A tyrosine sat in a loop just past the end of a strand, at one edge of the binding site on this target, a putative lectin/glucanase superfamily protein from a viral metagenome. An 88-residue minibinder was altered against it, one substitution at a time. All structures and binding effects described here were predicted by computation, not measured at the bench.

Target sequence: MQNHGTPTAITTTVLNSGLAVPTYNGSTSKIAIGDMAVNIFSALMWIYPDDNTTRSILDLDGGTTSLELDGSGDLTATGWTTPTRYINGAVANAVTQSAWSLIAVTTATGIDASNVTLGQEASFFDGMMWGCRFYTYTLTWDEIARIYASKLRWFQ

Starting binder: MEEELKERFKEAKKIIKKLYKKFAKDYPLEINGPGYDEKEKSLFVILNLIKFVDGEPKIIREFKFNVKLDDEKDLEEFKEKFKKLLNN

Predicted starting complex, target first:
């Protein structure tokens, strides 16, 4: 039971591994989590973008602090103070189209997660997302790498 | 019916947010949820309390809530567990 918050236009895709994941349609799909009432220093999730055009991934506060793919498929952390971006357990920002990647973004400055939405901010995500987690502390490289290794087999 | 489940979900979310605020005072947190499972009519959340031991984050306590919102008995048990946690 993999939905966080209130889903809109979310469908389910079952992967070869048997894992059932939420699927976003690129135009109306989102999951409204709302006010989390805590400061977030890290966010982490698995994504499979169907295309590498400009797409929203996560909105933390109703339009100021967000994660998105830019038009080149790079993970962008808008409004985060000095973010570190991780792809598949390594410091990097390029996300491969039509492939599963673990993305994570960390900062040392707390973000008020006052209005959280998966899949929408200025645009809509097209593809799949799974396993979004929020941390009230700054994840280390080692933690992100361990999470990646522990879950990777479900996405192959 | 669906409106009643939406109100119960909102109430349960408010309770969960109070737990986040309570534990965030003393612990770093890993948060997964709260979410709603439409098929099970249930709220789901995993809340992990973290302590750093020699620079390594360790989960020292895990709260896993899976509450059927269409089951009054299950919802009341959740509320009682919440009262105990807040008073602890």
């Amino acid at each position: 039971m993999q939905n966080h918050g209130t889903p809109t236009a979310i469908t389910t895709t079952v992967l070869n591994s048997g894992l059932a994941v939420p699927t976003y349609n690129g135009s109306t799909s989102k999951i409204a989590i709302g006010d989390m009432a805590v400061n977030i220093f890290s966010a982490l999730m698995w994504i499979y973008p169907d295309d590498n055009t400009t797409r929203s991934i996560l909105d933390l506060d109703g339009g100021t602090t967000s994660l998105e793919l830019d038009g080149s498929g790079d993970l962008t952390a808008t409004g985060w103070t000095t973010p570190t971006r991780y792809i598949n357990g390594a410091v990097a920002n390029a996300v491969t189209q039509s492939a599963w990647s673990l993305i994570a973004v960390t900062t040392a400055t707390g973000i008020d997660a006052s209005n959280v939405t998966l899949g929408q901010e200025a645009s809509f995500f097209d593809g799949m997302m799974w396993g979004c987690r929020f941390y009230t502390y700054t994840l280390t490289w080692d933690e992100i790498a361990r999470i990646y290794a522990s879950k990777l087999r479900w996405f192959q | 019916m669906e409106e009643e489940l939406k109100e119960r979900f909102k109430e349960a979310k408010k309770i969960i947010k109070k737990l986040y605020k309570k534990f965030a005072k003393d612990y770093p947190l890993e948060i997964n949820g709260p979410g709603y499972d439409e098929k099970e009519k249930s709220l789901f959340v995993i809340l992990n309390l973290i302590k750093f031991v020699d620079g390594e984050p360790k989960i020292i306590r895990e709260f896993k809530f899976n509450v059927k919102l269409d089951d009054e008995k299950d919802l009341e048990e959740f509320k009682e567990k919440f009262k105990k946690l807040l008073n602890n």

The binder's first strand paired with the target strand leading to that tyrosine, Y137, while its first helix lay against target G5, I33 and D35 to A37.

## Trial 1: E30Y

E30Y made a much poorer predicted binder than the starting design. In the binder's first strand, E30 had formed a salt bridge with target R133 and had both hydrogen-bonded to and packed against target Y135. The variant could not be placed reliably, plausibly because a bulky, neutral ring could not replace that charge pairing.

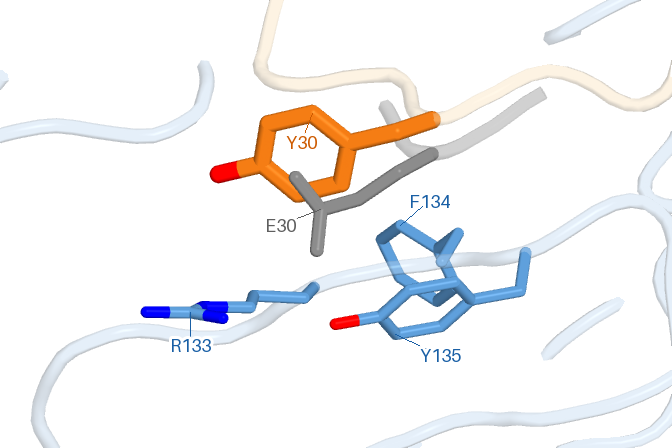
E30Y beside target R133, F134 and Y135, with the old side chain gray, the new one orange and target residues blue. Each close-up shows one of several predicted models, with close polar atoms joined by dashes; the text follows the consensus of the predictions, so the two can differ.

## Trial 2: L29E

With L29E, predicted binding was also much poorer. Binder L29 had rested against target T136 and hydrogen-bonded to it through the backbone. No dependable binding arrangement emerged for the variant. Glutamate retained the backbone groups, so the likely problem was a charge where nonpolar packing had been.

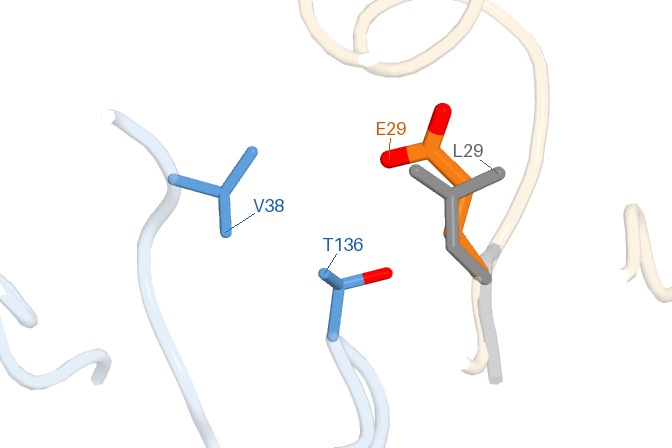
L29E overlaid on the earlier design's pose, with target V38 and T136.

## Trial 3: P34T

P34T gave a poorer predicted binder. In the loop after the binder's first strand, P34 had shared a backbone hydrogen bond with target G5, whereas threonine only grazed target I33. Proline's ring restricts the backbone and may have held this loop in a useful shape.

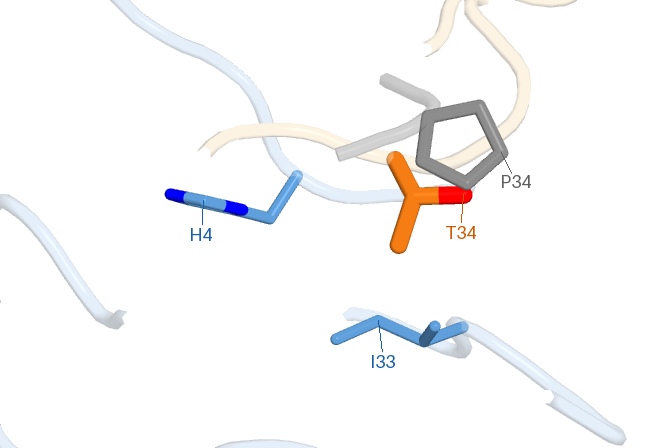
P34T near target H4 and I33.

## Trial 4: P57R

The P57R variant was a poorer predicted binder. P57, in the binder's fourth strand, had packed against target Y137 and E143. Arginine added a salt bridge to E143 but traded the Y137 packing for a hydrogen bond, and binder K21 lost touch with target A37. The new polar contacts apparently did not repay the lost fit.

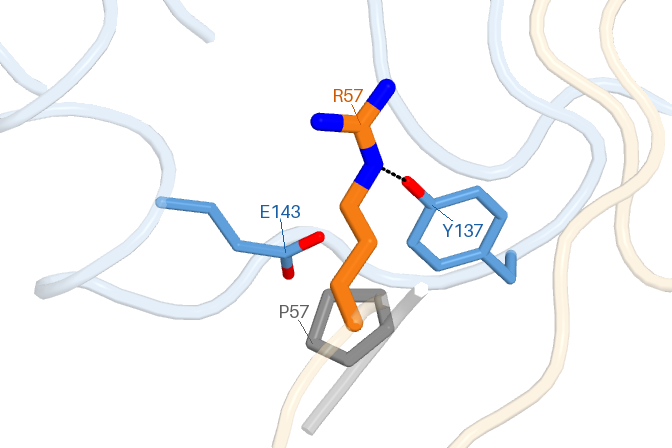
P57R with target Y137 and E143.

## Trial 5: K13M

K13M produced a better predicted binder and became the current lead. K13, in the first helix, had hydrogen-bonded to the backbone of target I33, which methionine merely brushed. The binder shifted: its K6 and F9 gained packing on target T6, and F9 also reached target P7, while its K17 gave up a salt bridge to target D35 and packing on A37. The benefit may have come from this repositioning more than from methionine's own contact.

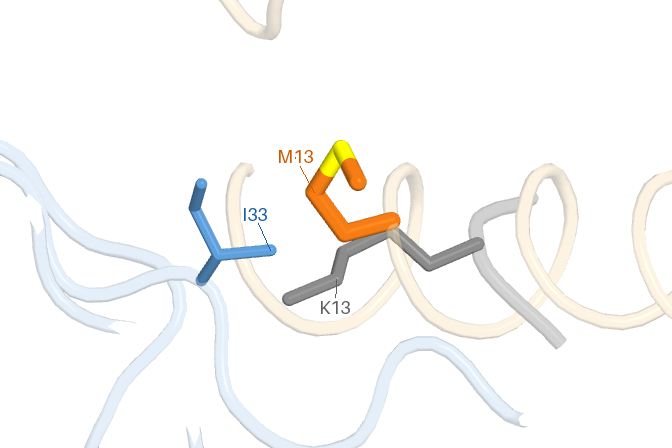
K13M next to target I33.

## Trial 6: F9L

Against the new lead, F9L was a much poorer predicted binder. The helix residue F9 had covered target G5, T6 and P7, but leucine scarcely reached G5 and T6. The binder moved, losing contacts that included the backbone hydrogen bond from its G33 to target C132. Hydrophobic character alone seemed insufficient without the broad ring.

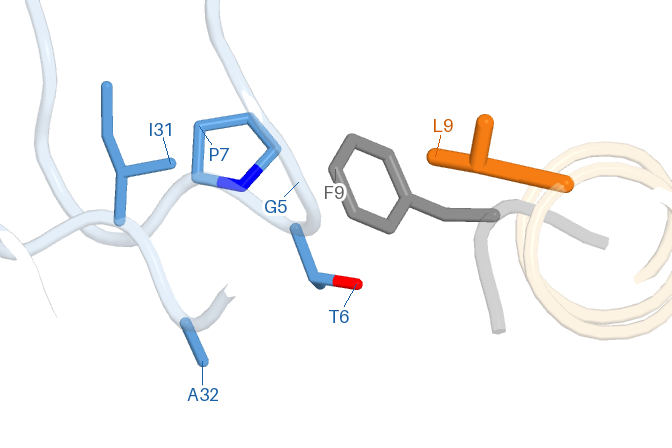
F9L with target G5, T6, P7, I31 and A32.

## Trial 7: F9N

F9N likewise yielded a much poorer predicted binder. Small, polar asparagine made only glancing contact with target H4 and T6. The binder again moved, and its K17 lost a hydrogen bond to the backbone of target I33. Both replacements suggested that this lead relied on a large aromatic surface here.

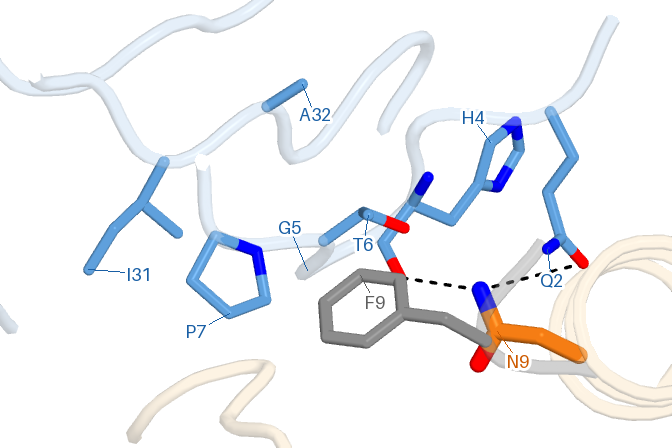
F9N among target residues including H4, G5, T6 and P7.

## Trial 8: F52A

F52A left the design a poorer predicted binder. From the binder's third strand, F52 had packed against target Y137; alanine made no lasting contact. Binder P57 also came away from Y137, suggesting that the residues around this tyrosine supported one another.

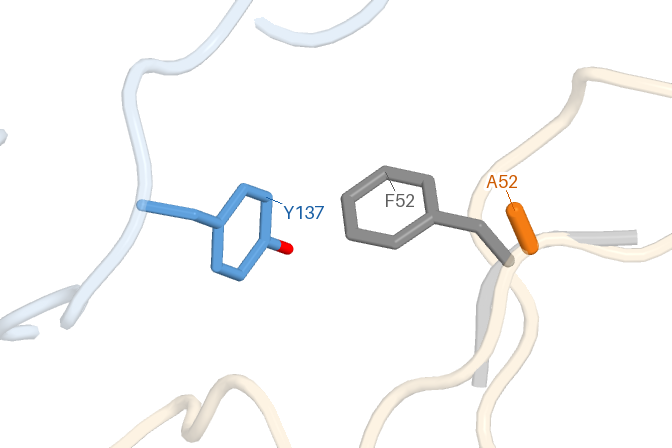
F52A opposite target Y137.

## Trial 9: Y36G

A much poorer predicted binder resulted from Y36G. Y36, in the binder's second strand, had leaned on target P7. Glycine formed a backbone hydrogen bond with target N3 instead, but the binder shifted and its F9 also left P7. Removing the ring probably cost both packing and stiffness, since glycine tends to destabilize strands.

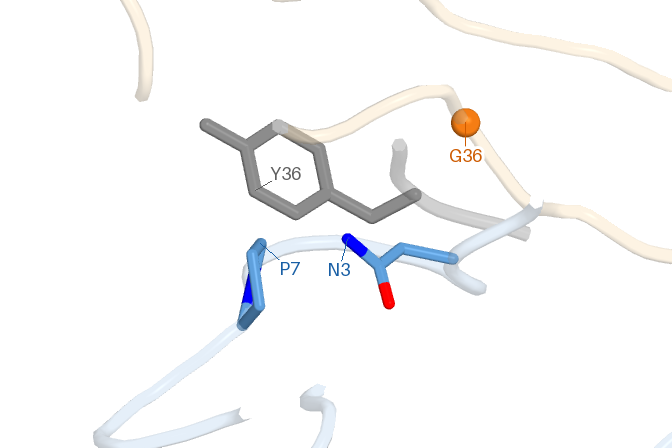
Y36G with target N3 and P7.

## Trial 10: P34K

P34K was predicted to be a much poorer binder. In the current lead, binder P34 packed against target I33; with lysine, the complex could not be modelled confidently. As with threonine, losing proline's rigidity was a plausible cause, perhaps compounded by a charge near a nonpolar side chain.

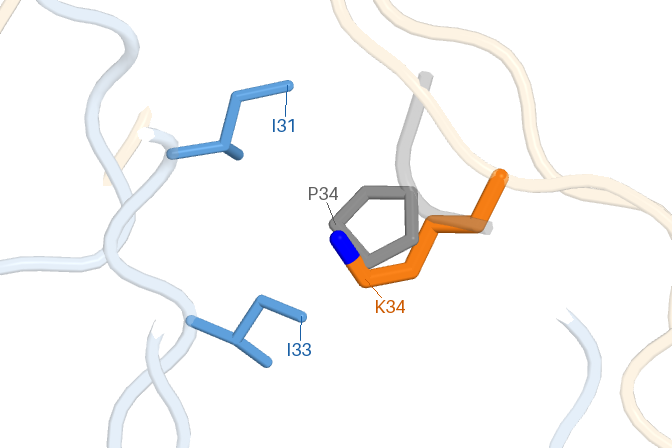
P34K superimposed on the earlier design's pose, near target I31 and I33.

## Trial 11: Y27D

Y27D, too, gave a much poorer predicted binder. Both residues at this binder loop position only skimmed target T136, so their direct contacts did not explain the result. Binder P57 lost its packing on target Y137, hinting that Y27 helped to organize the binder itself.

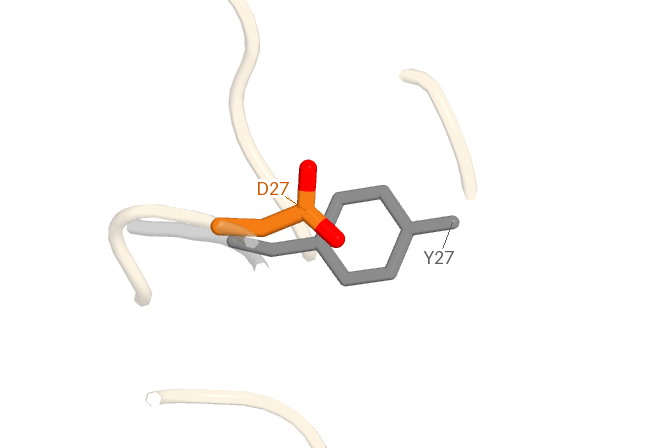
Y27D, with no target residue close enough to be drawn.

## Trial 12: G33S

Introducing G33S made the design a much poorer predicted binder. Serine kept this binder loop's backbone hydrogen bond to target C132 and even added packing there. Elsewhere, however, binder F9, K17 and I31 lost contacts with target P7, I33 and F134, respectively. The loop may have needed glycine's small size or unusual backbone freedom.

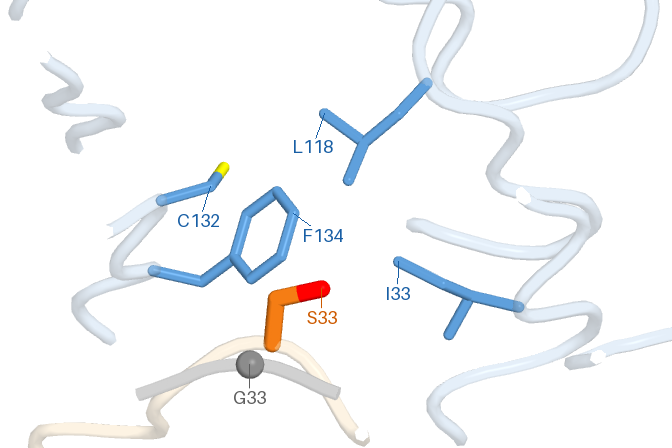
G33S with target I33, L118, C132 and F134.

## Trial 13: L29N

L29N was a much poorer predicted binder. The contacts of binder L29 with target T136 gave way to a complex with no trustworthy arrangement. Because neutral asparagine fared badly as glutamate had, losing the hydrophobic side chain was a better explanation than charge alone.

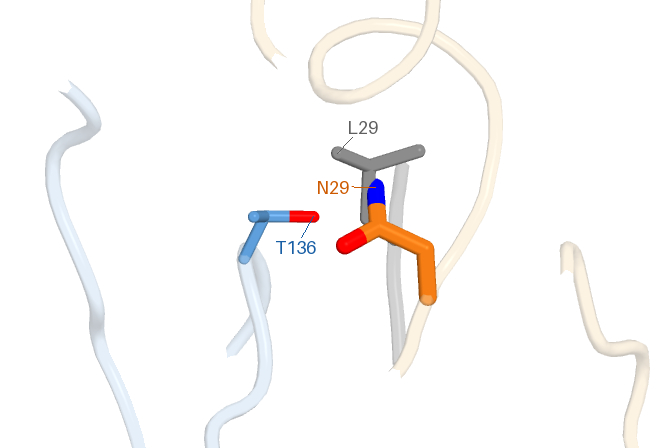
L29N laid over the earlier design's pose, beside target T136.

## Trial 14: K17P

K17P gave a better predicted binder and, joining K13M, was carried into the current lead. Binder K17 had hydrogen-bonded to the backbone of target I33 and D35; proline packed against target M36 instead. Proline often disrupts helices, but here a compact nonpolar contact may have outweighed that cost. Binder I31 lost its packing on target F134, as in several poorer variants, so that loss alone did not decide outcomes.

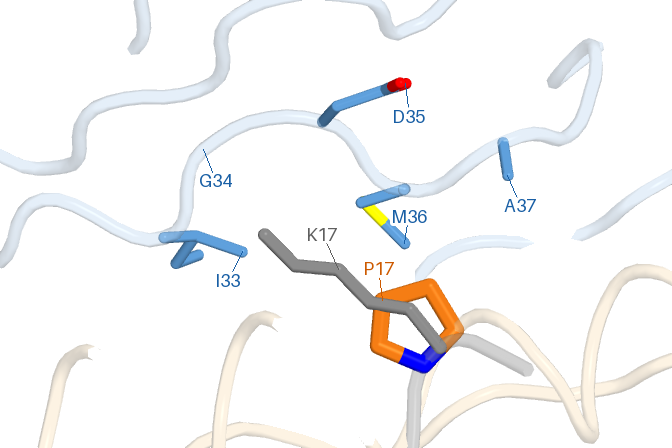
K17P beside the target stretch from I33 to A37, including M36.

## Trial 15: P57Y

P57Y turned the current lead into a much poorer predicted binder. Binder P57 had fitted against target Y137 and E143, whereas tyrosine hardly met Y137. The binder shifted, its P17 and Y20 leaving target M36 for A37, V38 and T136. Like arginine, tyrosine seemed too large to reproduce proline's close fit.

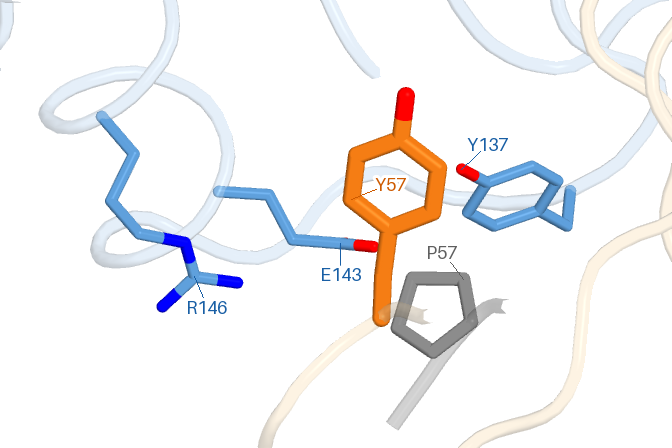
P57Y with target Y137, E143 and R146.

## The resulting design

The best design overall carried K13M/K17P. It was a much better predicted binder than the start, with a confidently modelled interface.

Final binder: MEEELKERFKEAMKIIPKLYKKFAKDYPLEINGPGYDEKEKSLFVILNLIKFVDGEPKIIREFKFNVKLDDEKDLEEFKEKFKKLLNN

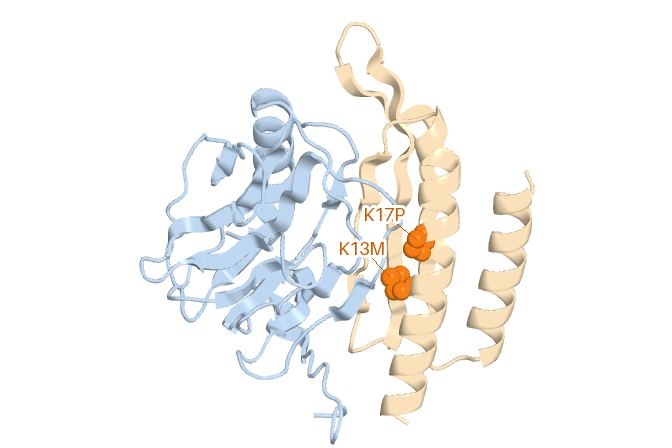
The final complex, with the target pale blue, the binder pale orange and the K13M/K17P side chains as orange spheres.

The predictions favored backbone pairing with target C132, F134 and T136, supported by hydrophobic L29 and acidic E30 on the binder, the latter facing target R133 and Y135. Target Y137 was best served by aromatic F52 and compact P57, within a binder cluster that included the untested P28 and I50. Target M36 met binder P17, Y20 and I31, and in the helix, methionine at 13 and proline at 17 were preferred to lysine.

The predictions also favored keeping G33 and P34 in the binder loop, along with its aromatic F9, Y27 and Y36, although those rings were not among the final design's main contacts. Changes to avoid were polar residues at binder position 29, loss of the acid at 30, bulky side chains at 57, and new contacts gained at the expense of the surrounding fit.